Interviewer: The target is a GIY-YIG domain-containing protein from Actinomycetes.

Target sequence: MTALHLSMRPLRLVPWMVRAVIPAGHIGTYALRRGGGVTYIGRSDDLRRRLIVHAASDRADFFTYDLHRTSVQAYEVESALFHILAGEVTNQIHPAAPAHSGAICPFCRVVAVAALSERINFRNYPSHAA

Starting minibinder: MSEAARVLNRAMDDLIYLVFEFFGGRMSLEEYEEEHEAAFKRFLRELRKVEEMDEEERASLRRIMRAFKLMKLYIEFEKRRRARQ

Folding the sequences together gives this model.
Amino acid sequence: MTALHLSMRPLRLVPWMVRAVIPAGHIGTYALRRGGGVTYIGRSDDLRRRLIVHAASDRADFFTYDLHRTSVQAYEVESALFHILAGEVTNQIHPAAPAHSGAICPFCRVVAVAALSERINFRNYPSHAA
Amino acid sequence: MSEAARVLNRAMDDLIYLVFEFFGGRMSLEEYEEEHEAAFKRFLRELRKVEEMDEEERASLRRIMRAFKLMKLYIEFEKRRRARQ
């Protein structure tokens, strides 16, 4: 029953698979996987091209992805994954907003509030610092 | 793979899936909130069955707890933002 496990199905990170599932020139986001976990995340205005480069570089064994109508939507997903997977992924530089978009990461303020709230003991979720 | 690693990996994968569905526009705020709480409760139930964790697994647990908390806070901010409109 798929309701017990909501994860995406990973696909092999090889050029033929990427070409089979991703239209050329399409905006998207991705998560690269090795060793059972996500190791790298990103976005691209040409997702197929980006993932073929990663496959050629043997960056990971598998990937998951999503396609987006706008670069701002892709930026929002990339930003969410960056913050959520901090410490799990090799990404070190915060995602850049799409050129001329004026987009602001929706999570940077949340992260600042979360850091403050760790000094205030919340009962619903254990502090990761404690 | 240890039982701890299996439980931790599943929880993170469930959260990543929900993030893709929500920001990808396939899940409403209300649906996300329900699925988030369900995923977190499932995680806690499975976690109670785990008898041992090594240091890497304990660090992963801390990261996963932080990840769930971060999305919870984001959703609370988004709810307040929508209520003001």

Designer: All structures and binding effects here are computed by a predictive model, not measured.

Interviewer: What happens with p.Gly24Asp and p.Phe77Leu in the binder?

Designer: Predicted binding is much weaker, with no reliable placement. Gly24, in helix 1, lies near target Asp66, which might repel an aspartate. Phe77, in helix 3, covers target Val110 and Val113, and leucine offers less surface. Either replacement could be responsible.

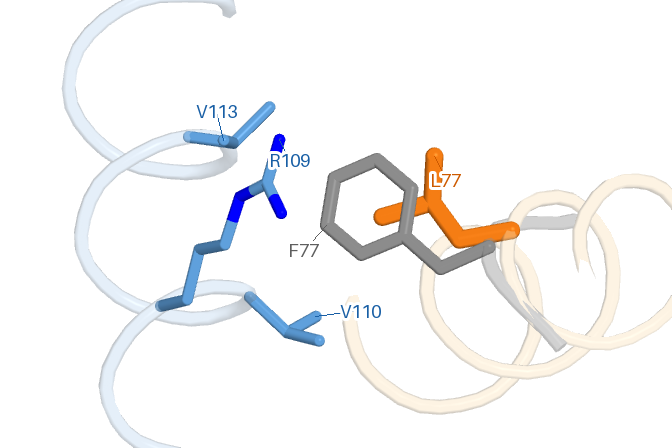
p.Phe77Leu overlaid on the earlier pose near target Val110 and Val113, with the old side chain gray, the new orange and target residues blue. Each close-up shows one of several predicted models, with close polar atoms joined by dashes; the description keeps to bonds found in a majority of the models.

Interviewer: And p.Phe20Arg?

Designer: It is strongly disfavored by the calculation, which finds no dependable pose. The helix 1 ring sits among target Met8, Asp66, Val77 and Leu81. Burying a charge in these mostly nonpolar surroundings is probably costly, even beside Asp66.

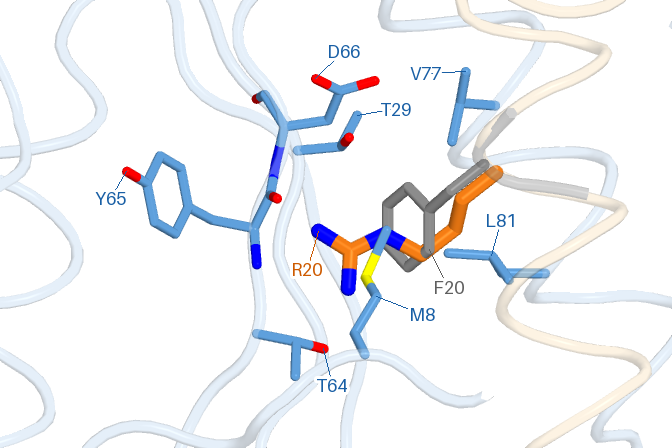
p.Phe20Arg overlaid on the earlier pose near target Met8, Asp66, Val77 and Leu81.

Interviewer: What about p.Met12Leu with p.Met71Ile?

Designer: The pair is expected to hurt badly, leaving the docking uncertain. Met12 in helix 1 meets target Leu85, while Met71 in helix 3 meets target Ile84 and Phe107. Branched side chains may fit less readily than flexible methionine at either site.

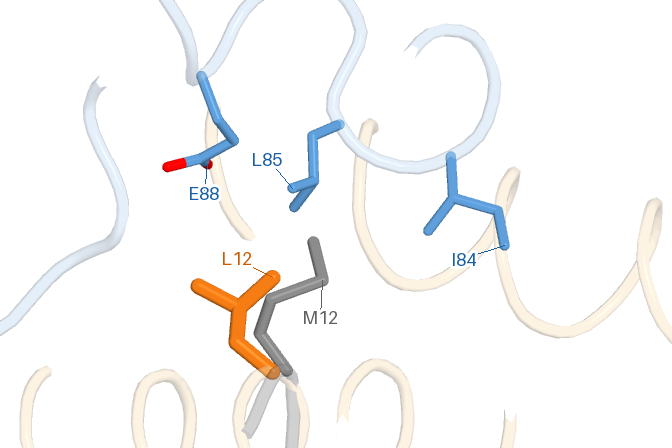
p.Met12Leu overlaid on the earlier pose near target Ile84, Leu85 and Glu88.

Interviewer: How do p.Leu70Asn and p.Leu73Met fare in helix 3?

Designer: They are computed to be unfavorable. Leu70 nestles against target His83, Ile84, Phe107, Val110 and Val111, whereas polar asparagine only skims the area. Met73 adds target Val113 to its Ala114 contact, apparently too little compensation.

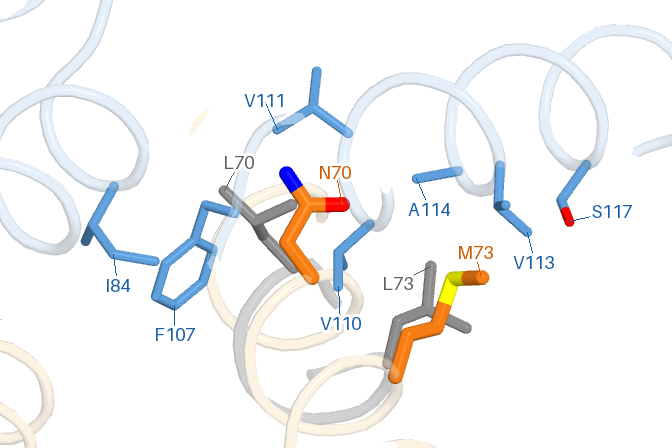
p.Leu70Asn and p.Leu73Met near target Ile84, Phe107, Val110, Val111, Val113 and Ala114.

Interviewer: What does p.Lys72Leu do?

Designer: Predicted binding is far weaker, and no trustworthy pose emerges. This helix 3 lysine only brushes target Tyr125, so its contacts do not explain the loss.

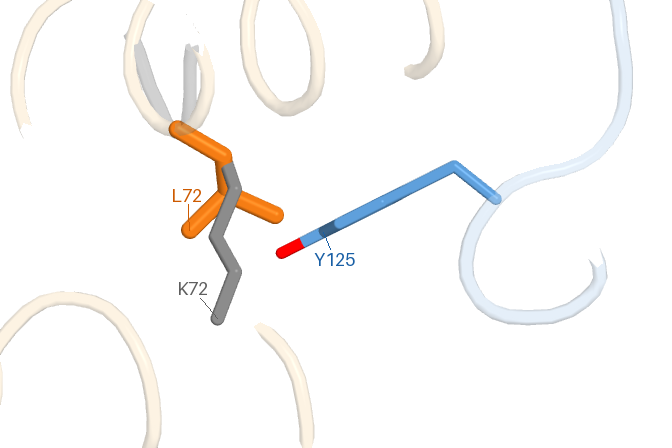
p.Lys72Leu overlaid on the earlier pose beside target Tyr125.

Interviewer: And p.Val19Ile, in helix 1?

Designer: It is favored by the calculation and becomes the incumbent. Valine rests on target Ile84, and isoleucine also reaches Leu81. The extra carbon plausibly fills a small hydrophobic gap.

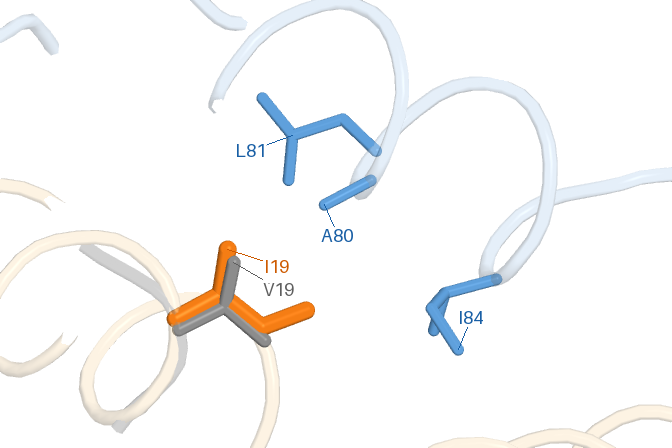
p.Val19Ile beside target Ala80, Leu81 and Ile84.

Interviewer: What about p.Arg63Lys, in helix 3?

Designer: It is computed to be highly unfavorable. Like arginine, lysine hydrogen-bonds to the backbone of target Gly87 and forms a salt bridge with Glu88, so the contacts leave the drop unexplained.

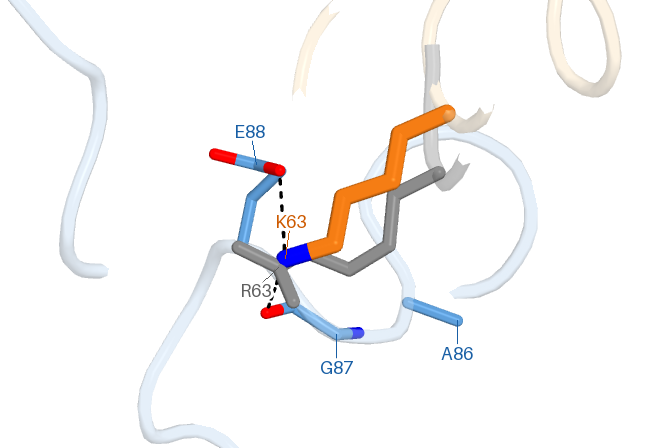
p.Arg63Lys beside target Ala86, Gly87 and Glu88.

Interviewer: How does p.Tyr17Arg compare?

Designer: Predicted binding is weaker. The helix 1 tyrosine lies against target Leu4 and Met8, while arginine keeps only Met8. Binder Asn9 also loses its hydrogen bond to the backbone of target Gly36. A ring may suit these nonpolar neighbors better.

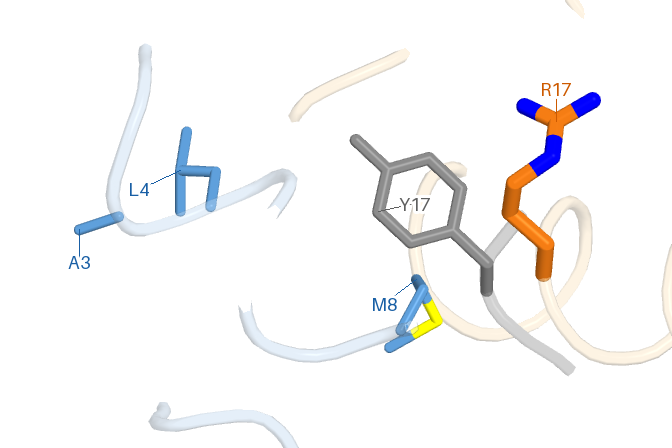
p.Tyr17Arg near target Ala3, Leu4 and Met8.

Interviewer: And p.Phe23Leu together with p.Phe77Met?

Designer: These are expected to help, and both enter the incumbent. At the end of helix 1, Leu23 gives up target Ala80 but retains Val77, Phe107 and a backbone hydrogen bond to Gln73. Met77 adds target Arg109 to Val110 and Val113. Less rigid side chains may settle better, though neither can be credited alone.

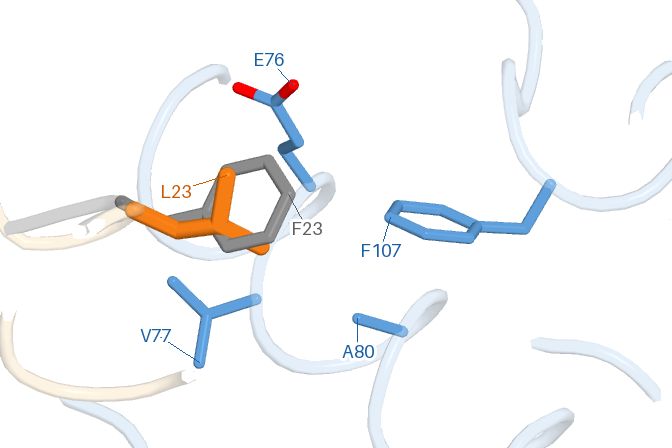
p.Phe23Leu near target Glu76, Val77, Ala80 and Phe107.

Interviewer: What follows from p.Arg10His and p.Asp13Ile in helix 1?

Designer: The pair is heavily disfavored by the calculation. Position 10 loses its faint touch on target His5. Ile13 lies against target Pro10 and Arg33 but cannot reproduce aspartate's salt bridge to Arg33. That loss may outweigh the gains, including a hydrogen bond from binder Asn9 to that arginine.

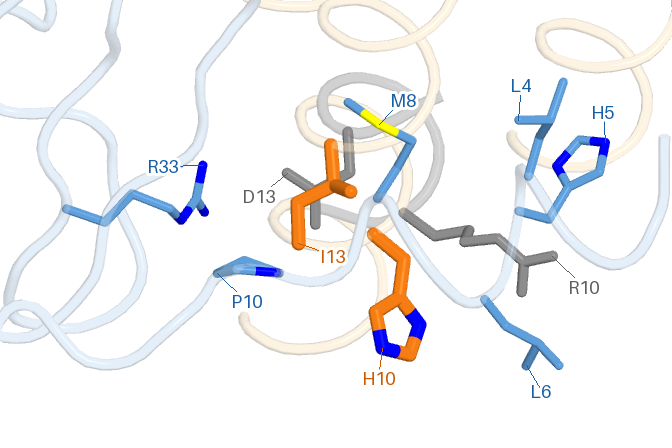
p.Asp13Ile and p.Arg10His near target His5, Pro10 and Arg33.

Interviewer: What does p.Phe20Arg do in the present incumbent?

Designer: Predicted binding is again much weaker, without a credible pose. The ring here contacts target Asp66, Val77 and Leu81, reinforcing the inference that this site needs nonpolar bulk.

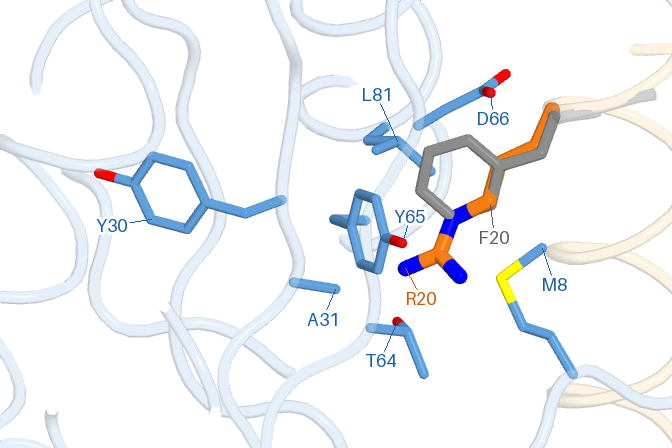
p.Phe20Arg overlaid on the earlier pose near target Tyr65, Asp66 and Leu81.

Interviewer: And p.Ile19Trp with p.Leu23Ala?

Designer: They are expected to hurt considerably. Trp19 trades target Ile84 for Val77, Ala80, Leu81 and Phe107, hydrogen-bonding to the Val77 backbone, while Ala23 merely grazes Val77. Binder Met12 loses target Leu85, binder Leu70 loses Ile84, and the backbone bonds to Gln73 disappear. Redistributing the bulk may unseat the helices.

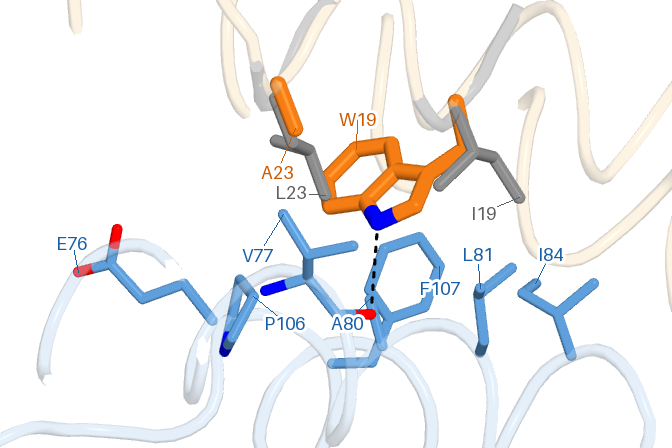
p.Ile19Trp and p.Leu23Ala near target Val77, Ala80, Leu81, Ile84 and Phe107.

Interviewer: How about p.Glu35His and p.Arg58Pro?

Designer: Predicted binding is essentially unchanged, so the incumbent stays. Glu35 in helix 2 grazes target Leu6, and Arg58 in helix 3 grazes target Ala130. Neither replacement holds a lasting contact, but there was probably little to lose.

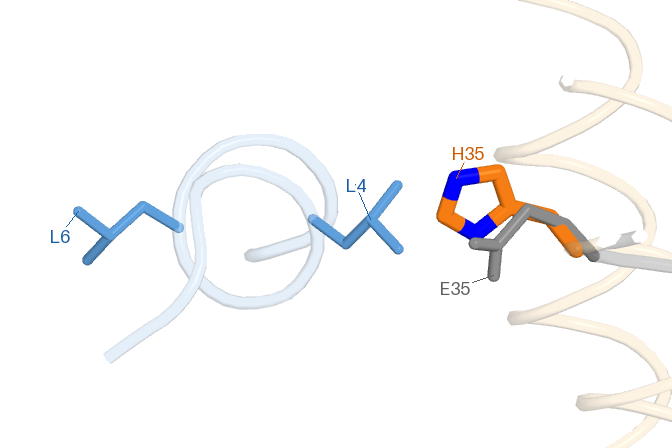
p.Glu35His near target Leu4 and Leu6.

Interviewer: What about p.Glu35Arg with p.Met77Phe?

Designer: This variant is computed to be unfavorable. Arg35 makes no persistent contact, and Phe77 meets the same target residues as methionine: Arg109, Val110 and Val113. Methionine may fit better, but the charge reversal at 35 could also matter.

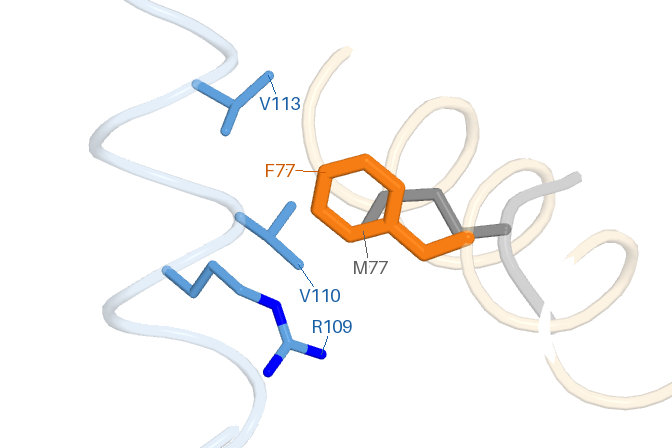
p.Met77Phe beside target Arg109, Val110 and Val113.

Interviewer: And p.Asp13Arg with p.Arg63Lys?

Designer: The calculation disfavors them. Arg13 puts a positive charge beside target Arg33, where aspartate made a salt bridge, while Lys63 still pairs with target Glu88. Repulsion is plausible, but p.Arg63Lys was already disfavored alone, so the blame is uncertain.

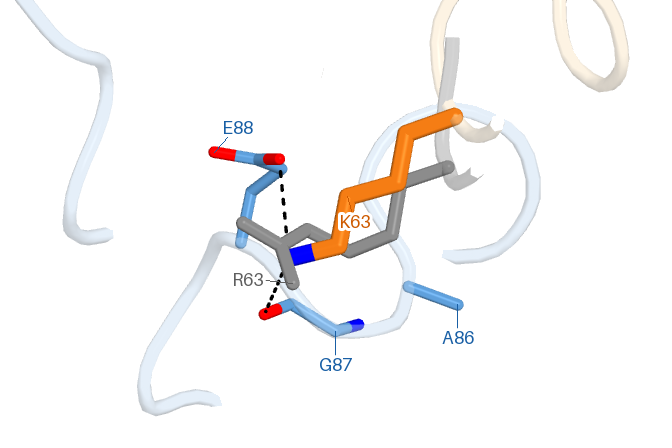
p.Arg63Lys near target Ala86, Gly87 and Glu88.

Interviewer: What happens with p.Glu21Lys, in helix 1?

Designer: The computed effect is about neutral, and it is not kept. Glutamate has no stable target partner, and lysine just skims target Leu6. Binder Phe20 gains target Thr29, while binder Leu23 loses its bond to Gln73. The charge at 21 seems to matter little.

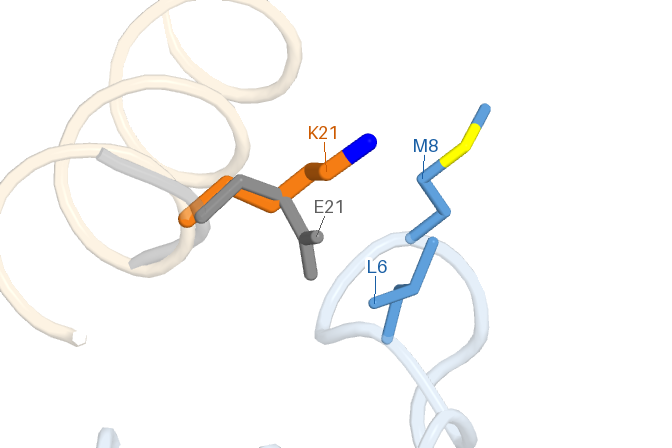
p.Glu21Lys near target Leu6 and Met8.

Interviewer: And p.Asp14Met with p.Gly24His, both in helix 1?

Designer: Predicted binding is far weaker, with no convincing placement. Asp14 only brushes target Leu6, whereas the Gly24 backbone hydrogen-bonds to target Gln73. Both variants replacing this glycine lose the pose, suggesting tight space, though each carries another replacement.

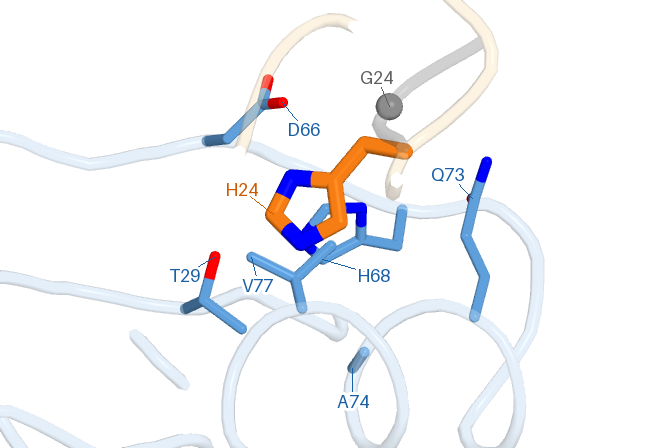
p.Gly24His overlaid on the earlier pose near target Asp66, Gln73 and Val77.

Interviewer: How do p.Met12Arg and p.Glu35Asp fare?

Designer: Predicted binding is stronger, and both are kept. Arg12 retains methionine's contact with target Leu85, adds Val38, hydrogen-bonds to the Gly36 backbone and forms a salt bridge with Glu88, which binder Arg63 relinquishes. These gains may offset its closeness to target Arg33. Asp35 only grazes target Leu4 and Leu6, so Arg12 is the likelier contributor, though it is not isolated.

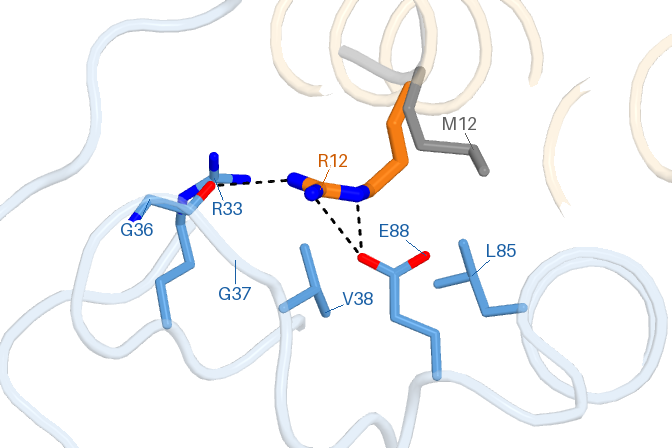
p.Met12Arg among target Arg33, Gly36, Val38, Leu85 and Glu88.

Interviewer: Which design is best overall?

Designer: That variant, with predicted binding far stronger than at the start and a confidently modelled interface. It carries p.Met12Arg, p.Val19Ile, p.Phe23Leu, p.Glu35Asp and p.Phe77Met.

Final sequence: MSEAARVLNRARDDLIYLIFEFLGGRMSLEEYEEDHEAAFKRFLRELRKVEEMDEEERASLRRIMRAFKLMKLYIEMEKRRRARQ

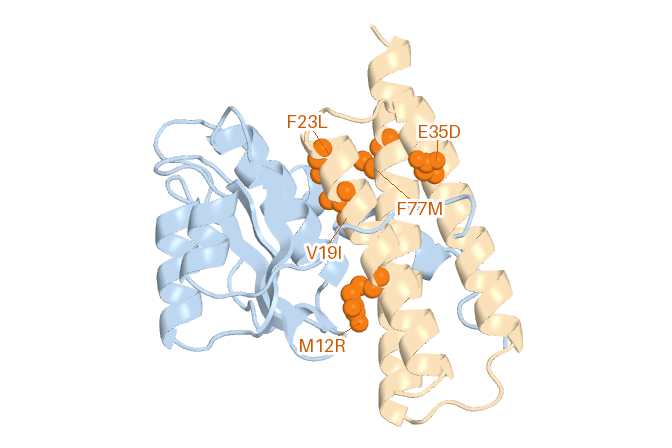
The final complex, with the target pale blue, the binder pale orange and side chains that differ from the start as orange spheres.

Interviewer: What does this target want from a binder?

Designer: The predictions favor a hydrophobic face built from helices 1 and 3. Binder Ile19, Phe20 and Leu23 cover target Val77, Leu81, Ile84 and Phe107, with a ring at 20 and medium-sized aliphatic side chains on either side. Binder Leu70, Met71, Tyr74 and Met77 extend that nonpolar cover toward target Val110 and Val111, while binder Tyr17 meets target Met8.

Around the edge, they favor complementary charges: binder Asp13 against target Arg33, and binder Arg12 against target Glu88. Binder Arg63 and Lys72 are best retained, although their contacts do not show why, and glycine looks safest at 24.

They argue against arginine at 17 or 20 and, less certainly because those replacements came paired, against a polar residue at 70, losing the acid at 13, or combining a large 19 with a small 23.